# Recognition of a nucleotidyltransferase by a nanobody

The target, a nucleotidyltransferase sequence from unclassified Actinomycetota: MPDAQATELLRRASDAPQNSIRRKLLTAAAFASAGLEGAVLVSGAAVELHTGSYRPTDIDLVGHRKPDQARSLRELGFKKDGRRWLFSFDDEERLAIEVPGDSLGDFDTERPQVIDLAPGELAVISLNDLIMDRLLQATGEEPVAFDEAVRLGVAAYERIDWKKLEERAEHAVDDKSFAGKVLPDVLSRVRREAIRLLRG

The starting binder, a 118-residue nanobody: QVQLVEYGGGSVQAGGYLRLSCVASGSTFRINVMGWYRQAPGKERELVASITRRGRTNYADSVKGRFTISRDNAKNTVYLQMNSLKPEDTAVYYCAAGRWSLWRPEYWGQGTQVTVSS

This is the structural model for those sequences.
């Protein structure tokens, strides 16, 4: 028997606009209901949620796999494609879901935000943990991660705890890794660029 | 573009010990969790131990109390101290790394053989 909550969430996802964050959230929640314990939305879809800007990105969830996950998801219409699960809608949109980990790891300094979808809920990585993840990616030669951090800075400047981020960056310097050594500079550059864009 | 290189494999008699190390190089900013998988002949790879950048550890039940994982973030190196080795620990040990967890690691080493004789 297919998961009843997931079935309803996917029915509502089908009614949601193509290329919308609402469709992504409903699809993610259906996947989580049937397939994961402790699911949390991360990465690009979480950036899309906080910025309000559409991004053609996969849905990334962390969470622990339920028993019989593959059967449960297939009963709902998800198809496995390598590391991803695909769901196809009648209007020809296909959404991909990936589970790159079973927990938030070290990005759990704040409780995830909970989105009420009635039925059910979807947990989303906190804004401050999300931007820290983007900042760490940006310590390398990753222009997309830098751009996403700046976009979060523009969209949510007043909601970001810049002091907490500065303190976390200072702790990373103490670990003496290359990323830890450059992280304060990356944070400063992201904040300056966000301010520049807010003024223009 | 992360490279993981394992060191320290070899042969030892049951009851013995070995210490493995794995050095990460390249775009190491992409990794937050490092650890070890192993694969015995004819079996699937299994997670042995993991450790986050902050030092949070996890162990397979079969090795808990006998193996200890640690890491040196400055050297981008993870270590596995393997004590009280048993013949069933015989496997190729693979270093693994990922962003969130080692459930489906993004990066793998080439592996190092550990052989434990009766």
């Amino acid at each position: 028997m297919p998961d009843a909550q997931a079935t309803e969430l996917l029915r509502r996802a089908s009614d949601a606009p193509q290329n919308s964050i609402r469709r992504k959230l409903l699809t993610a929640a259906a996947f989580a209901s049937a397939g994961l314990e402790g699911a949390v939305l991360v990465s690009g879809a979480a950036v899309e949620l906080h910025t309000g800007s559409y991004r053609p990105t996969d849905i990334d969830l962390v969470g622990h796999r339920k028993p019989d996950q593959a059967r449960s998801l297939r009963e709902l219409g998800f198809k496995k494609d390598g590391r991803r699960w695909l769901f196809s809608f009648d209007d020809e949109e296909r959404l991909a879901i990936e589970v790159p980990g079973d927990s938030l790891g070290d990005f759990d300094t704040e409780r995830p935000q909970v989105i009420d979808l009635a039925p059910g809920e979807l947990a989303v990585i906190s804004l401050n943990d999300l931007i820290m993840d983007r900042l760490l990616q940006a310590t390398g030669e990753e222009p997309v991660a830098f751009d996403e951090a700046v976009r979060l800075g523009v969209a949510a400047y007043e909601r970001i705890d810049w002091k907490k981020l500065e303190e976390r960056a200072e702790h990373a310097v103490d670990d003496k890794s290359f990323a830890g050594k450059v992280l304060p500079d990356v944070l400063s550059r992201v904040r300056r660029e966000a301010i520049r864009l807010l003024r223009g | 573009q992360v490279q993981l290189v394992e060191y320290g494999g070899g042969s030892v008699q049951a009851g013995g010990y070995l210490r493995l190390s794995c050095v990460a190089s390249g775009s190491t900013f992409r990794i937050n969790v490092m650890g070890w998988y192993r694969q015995a002949p004819g079996k699937e790879r299994e997670l042995v131990a993991s450790i986050t950048r902050r030092g949070r550890t996890n162990y397979a039940d079969s090795v808990k109390g006998r193996f200890t994982i640690s890491r040196d973030n400055a050297k981008n190196t993870v270590y596995l101290q393997m004590n009280s080795l048993k013949p069933e620990d015989t496997a190729v040990y693979y270093c693994a790394a990922g962003r969130w967890s080692l459930w489906r690691p993004e990066y793998w080493g080439q592996g190092t053989q550990v052989t434990v004789s009766s």

Residues are numbered sequentially along each chain, not by an antibody scheme. All structures and binding outcomes here are computed, not measured.

The site centres on a target loop, Val99 to Asp108, that mixes hydrophobic side chains, aspartates and accessible backbone. Its Pro100, Leu104 and Phe107 join Val42 and Val62 in a nonpolar patch. Around it the target presents acidic Asp133, Glu142 and Asp175, and basic Arg83 and Arg134. All three of the binder's CDR loops make contact.

## Step 1: R30K and R56Y

Taken as a pair, R30K and R56Y are predicted to bind the target far less tightly than the parent sequence, here the starting design. In the parent, binder Arg30 forms a salt bridge with target Glu142, while binder Arg56 pairs with target Asp108 and hydrogen-bonds to the Gly105 backbone. The variant cannot be placed reliably. Tyrosine's lack of charge is a plausible cause, but the two changes are not separated.

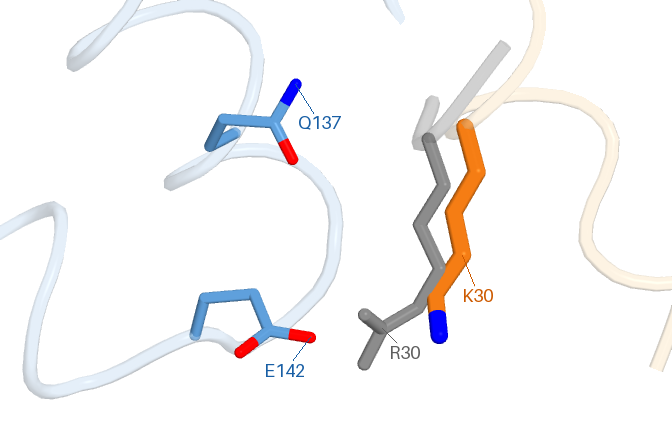
R30K near target Gln137 and Glu142, with the old side chain gray, the new one orange and target residues blue. Throughout, dashed lines are the polar contacts of just the one model drawn; the text counts only contacts that most of the models share.

## Step 2: W100L

The W100L variant shows greatly reduced predicted binding. The binder's Trp100, in CDR3, covers the target's nonpolar patch and reaches Ile125 and Asp133. With leucine, no dependable binding geometry emerges. Hydrophobicity alone seems insufficient, perhaps because a branched side chain cannot replace a broad ring.

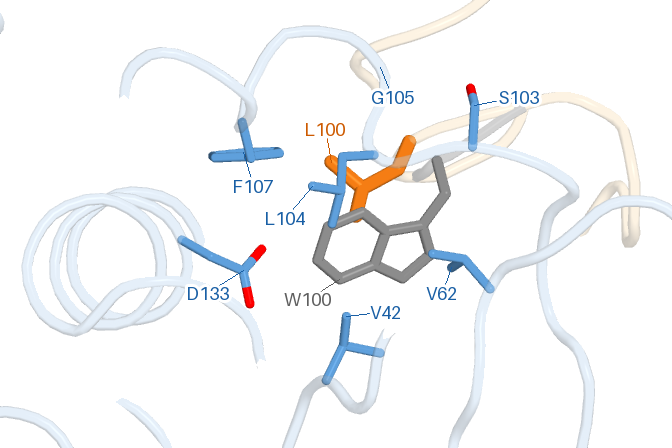
W100L, laid onto the parent's pose, among target Val42, Val62, Leu104 and Phe107.

## Step 3: F29D and S101K

When F29D and S101K are introduced into the parent sequence, modelled binding is severely weakened. Binder Phe29 rests against target Gln137, Gly140 and Glu142, and binder Ser101 hydrogen-bonds to both backbone and side chain of target Asp102. The variant's orientation is uncertain, but aspartate could repel Glu142, and lysine may be too long for serine's place.

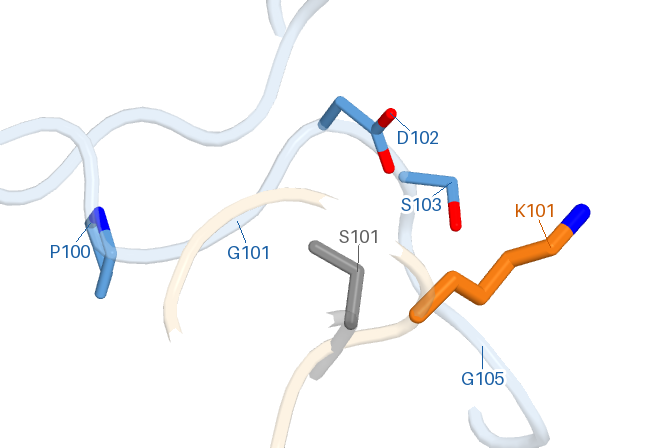
S101K, superimposed on the parent's pose, beside target Gly101, Asp102 and Ser103.

## Step 4: S101G and R104I

With S101G and R104I in place, the binder is predicted to underperform the parent sequence. Glycine removes the hydroxyl next to target Asp102. Isoleucine replaces an arginine that shares hydrogen bonds with target Arg83 despite their like charges. The new contacts are unresolved, so either change may be responsible.

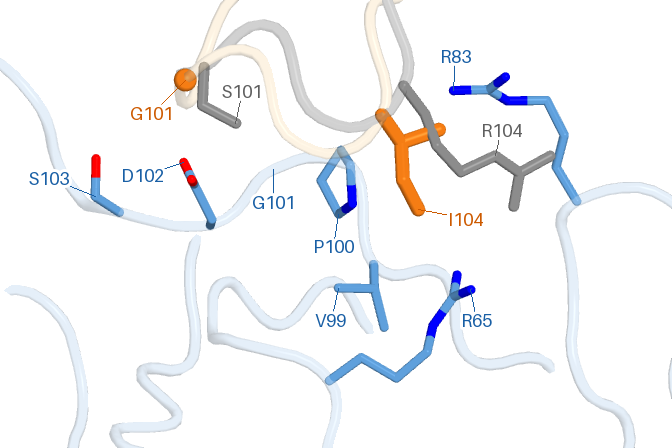
R104I and S101G with target Arg65, Arg83, Val99 and Asp102.

## Step 5: F29Y and W100L

Following F29Y and W100L, the target is expected to be bound far worse than by the parent sequence. No convincing complex emerges. Leucine on the nonpolar patch is already very costly alone, so this step says little about tyrosine at binder position 29.

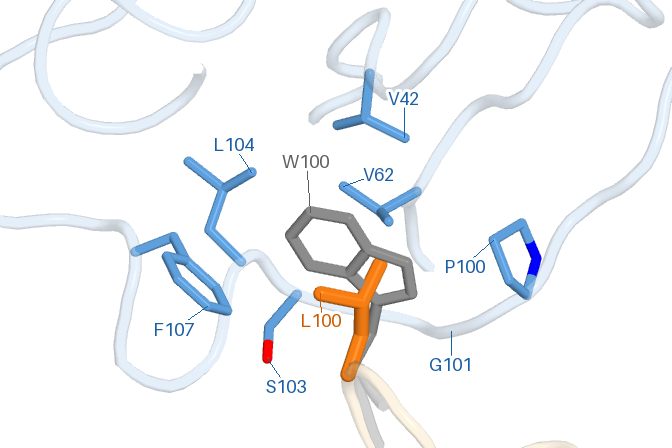
W100L with target Val42, Val62, Pro100, Leu104 and Phe107.

## Step 6: R99G and S101T

For the R99G and S101T variant, predicted affinity declines steeply. Binder Arg99 sits close to the like-charged target Arg134, yet its removal here leaves no well-defined pose. Glycine may loosen CDR3, or threonine's extra methyl may disturb the bonds to target Asp102.

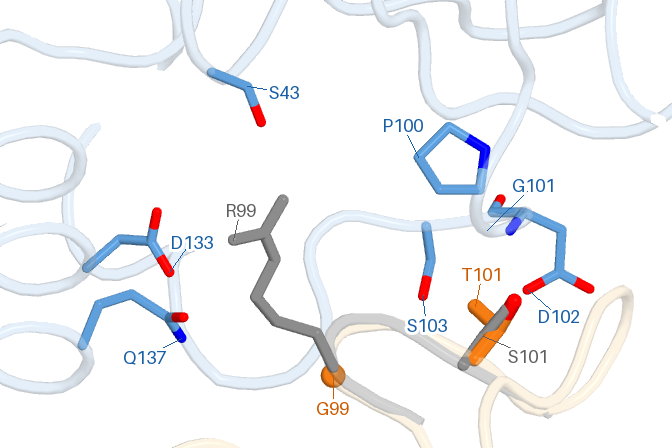
S101T and R99G, laid onto the parent's pose, near target Asp102, Asp133 and Gln137.

## Step 7: R99W and S101R

Taken together, R99W and S101R are predicted to give much looser binding than the parent sequence. The model offers no trustworthy arrangement. Added bulk near target Arg134 and Asp102 may keep CDR3 from seating.

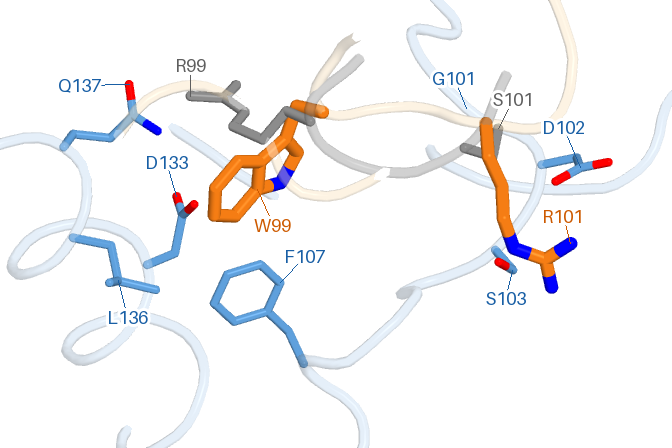
R99W and S101R, overlaid on the parent's pose, with target Asp102, Phe107, Asp133 and Gln137.

## Step 8: R99K and W100F

The R99K and W100F variant shows improved predicted binding and becomes the parent sequence. Binder Lys99 remains near target Arg134 but gains a salt bridge to Asp133. Binder Phe100 still covers the nonpolar patch, giving up target Ile125 and Asp133. Elsewhere, binder Arg104 no longer presses against the like-charged target Arg83. The smaller ring may preserve aromatic packing while letting lysine reach Asp133, although neither change is tested alone.

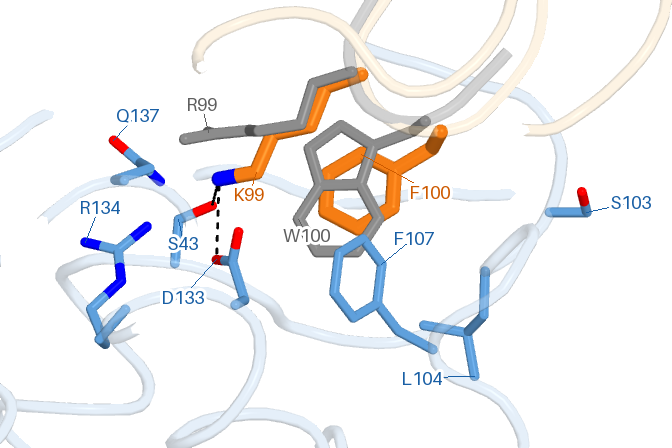
W100F and R99K with target Leu104, Phe107, Asp133 and Arg134.

## Step 9: F29N and R104N

When F29N and R104N enter the parent sequence, computed binding improves, and both are carried forward. Where phenylalanine only packed, binder Asn29 hydrogen-bonds to target Glu142 and the Gln137 backbone, still touching Gly140.

Binder Asn104 sheds a positive charge near target Arg65 and Lys80, and hydrogen-bonds to Arg83 and the Val99 backbone. Binder Lys99 adds packing on target Asp133 and a bond to Gln137, while binder Glu106 meets target Arg83. Neutral amides, which both donate and accept hydrogen bonds, appear to suit these polar surfaces, though their separate contributions are unknown.

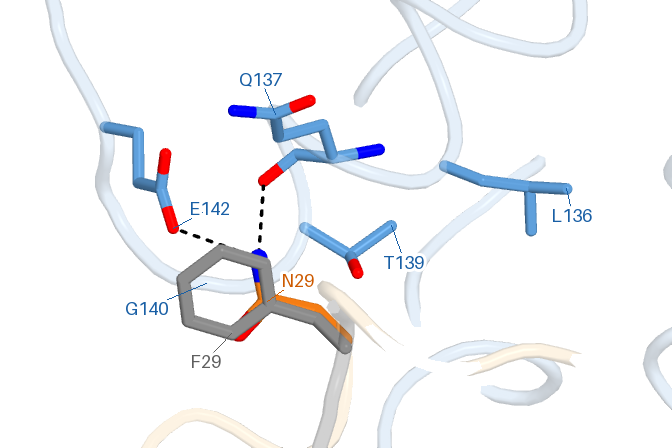
F29N beside target Gln137, Gly140 and Glu142.

## Step 10: R56H and S101R

With R56H and S101R in place, the binder falls far short of the parent sequence in predicted binding. Binder His56 loses arginine's hold on target Gly105 and Asp108. Binder Arg101 lies against target Asp102 and Ser103 without serine's hydrogen bonds, and the bond from binder Asn29 to target Glu142 also disappears. These polar losses probably add up.

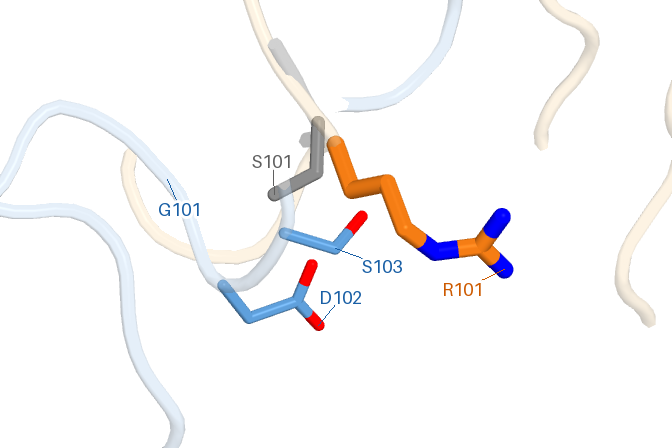
S101R against target Gly101, Asp102 and Ser103.

## Step 11: S27H

Following S27H, the target is expected to be bound about as well as by the parent sequence. Neither residue at this CDR1 position makes a lasting target contact, which likely explains the indifference. Serine is retained.

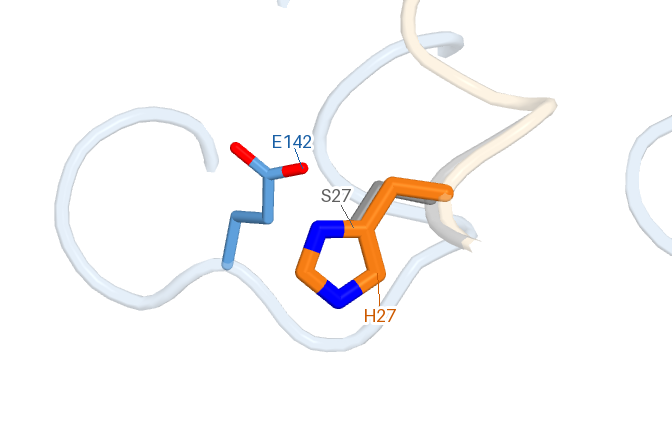
S27H shown with target Glu142.

## Step 12: S101N

For the S101N variant, computed affinity drops sharply. The local contacts do not explain this: binder Asn101 still hydrogen-bonds to target Asp102 and adds a bond to Ser103. Farther away, however, binder Asn29 loses its bond to target Glu142, and binder Lys99 loses its packing on target Asp133 and its bond to Gln137. A larger residue may win local contacts at the price of shifting the wider interface.

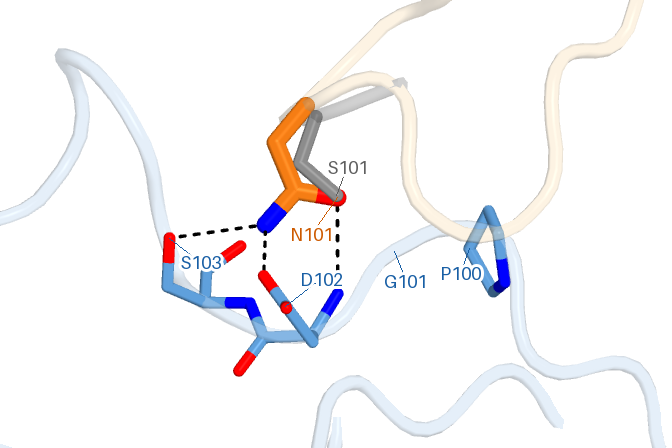
S101N beside the target loop from Pro100 to Ser103.

## Step 13: R53K and K99I

Taken as a whole, the R53K and K99I variant is predicted to bind far less tightly than the parent sequence. In the parent, binder Arg53 pairs with target Asp175 and hydrogen-bonds to Ser177. The variant's placement is unclear, but lysine may not reproduce those contacts, and isoleucine cannot form the salt bridge to target Asp133.

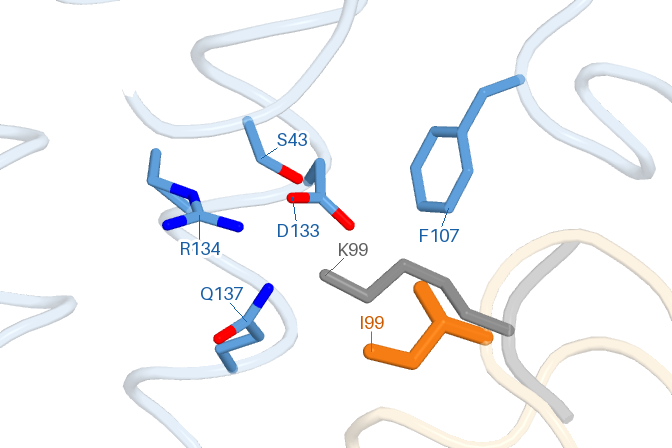
K99I near target Asp133, Arg134 and Gln137.

## Step 14: N32G and K99M

The N32G and K99M variant shows much weaker modelled binding. Binder Gly32 loses asparagine's contact with target Phe107, and binder Met99 only grazes target Asp133 and Gln137. Methionine is roughly lysine's size, which suggests that the charged tip matters, though the glycine may share the blame.

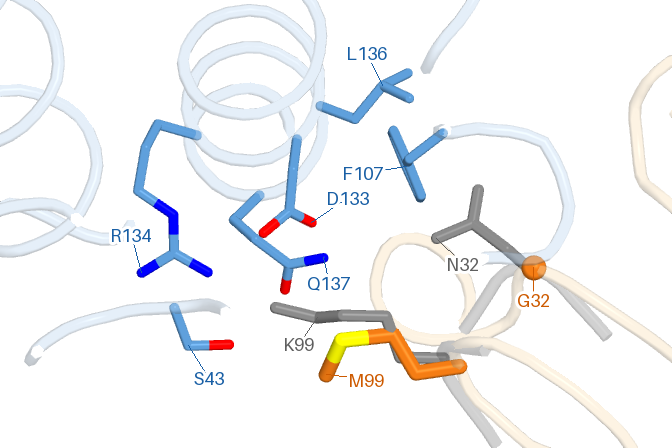
K99M and N32G with target Phe107, Asp133 and Gln137.

## Step 15: R53I and R56S

When R53I and R56S are introduced, predicted binding is greatly weakened. Binder Ile53 merely brushes target Asp106 and Asp175, and binder Ser56 finds no stable partner. CDR2 thus loses its salt bridges to target Asp175 and Asp108, a likely cause on so acidic a surface.

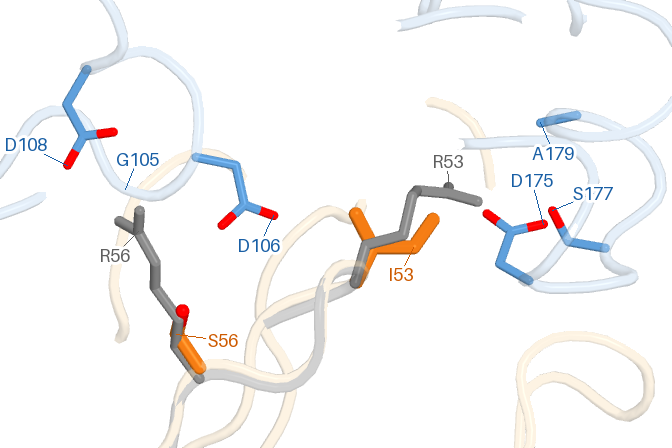
R53I and R56S with target Asp106, Asp108, Asp175 and Ser177.

## Step 16: W103S

With W103S in place, the binder is predicted to outperform the parent sequence, and the change is kept. Binder Trp103 lies across target Arg65, Val99, Gly101 and Asp102. Serine touches only Asp102 but adds a hydrogen bond to its backbone. This largely polar stretch seems to reward a well-placed hydroxyl more than a large ring.

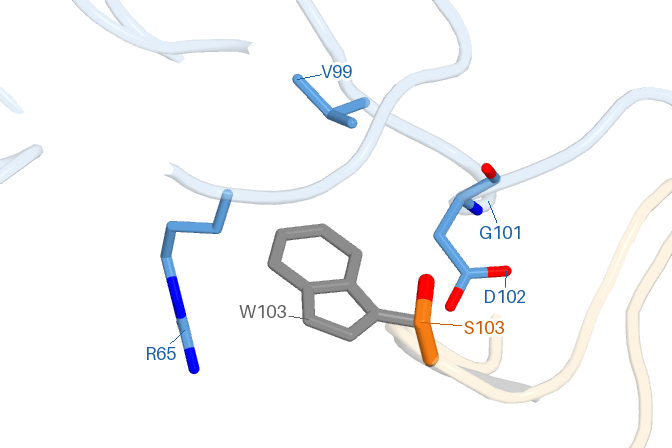
W103S near target Arg65, Val99, Gly101 and Asp102.

## The resulting design

The best design carries F29N, R99K, W100F, W103S and R104N, and is predicted to bind far better than the start, with a confidently modelled interface.

Its sequence: QVQLVEYGGGSVQAGGYLRLSCVASGSTNRINVMGWYRQAPGKERELVASITRRGRTNYADSVKGRFTISRDNAKNTVYLQMNSLKPEDTAVYYCAAGKFSLSNPEYWGQGTQVTVSS

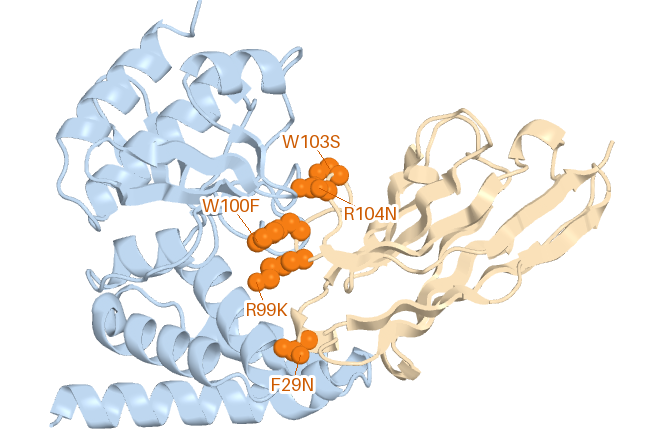
The final complex, with the target pale blue, the binder pale orange and side chains that differ from the start as orange spheres.

## What this target wants from a binder

The predictions favor an aromatic ring at binder position 100 for the nonpolar patch, beside a lysine at 99 that reaches target Asp133 and Gln137. Around this core they favor compact hydrogen-bonding residues: serines at 101 and 103 for target Asp102, asparagine at 29 for target Gln137 and Glu142, and asparagine at 104 for target Arg83. Binder arginines at 30, 53 and 56 complement target Glu142, Asp175 and Asp108, respectively.

The predictions disfavor leucine at binder position 100, loss of positive charge at 53, 56 or 99, and every tested replacement of Ser101. Single changes support the preferences for a ring at 100 and serine at 101 and 103. The others rest on paired changes and are less certain.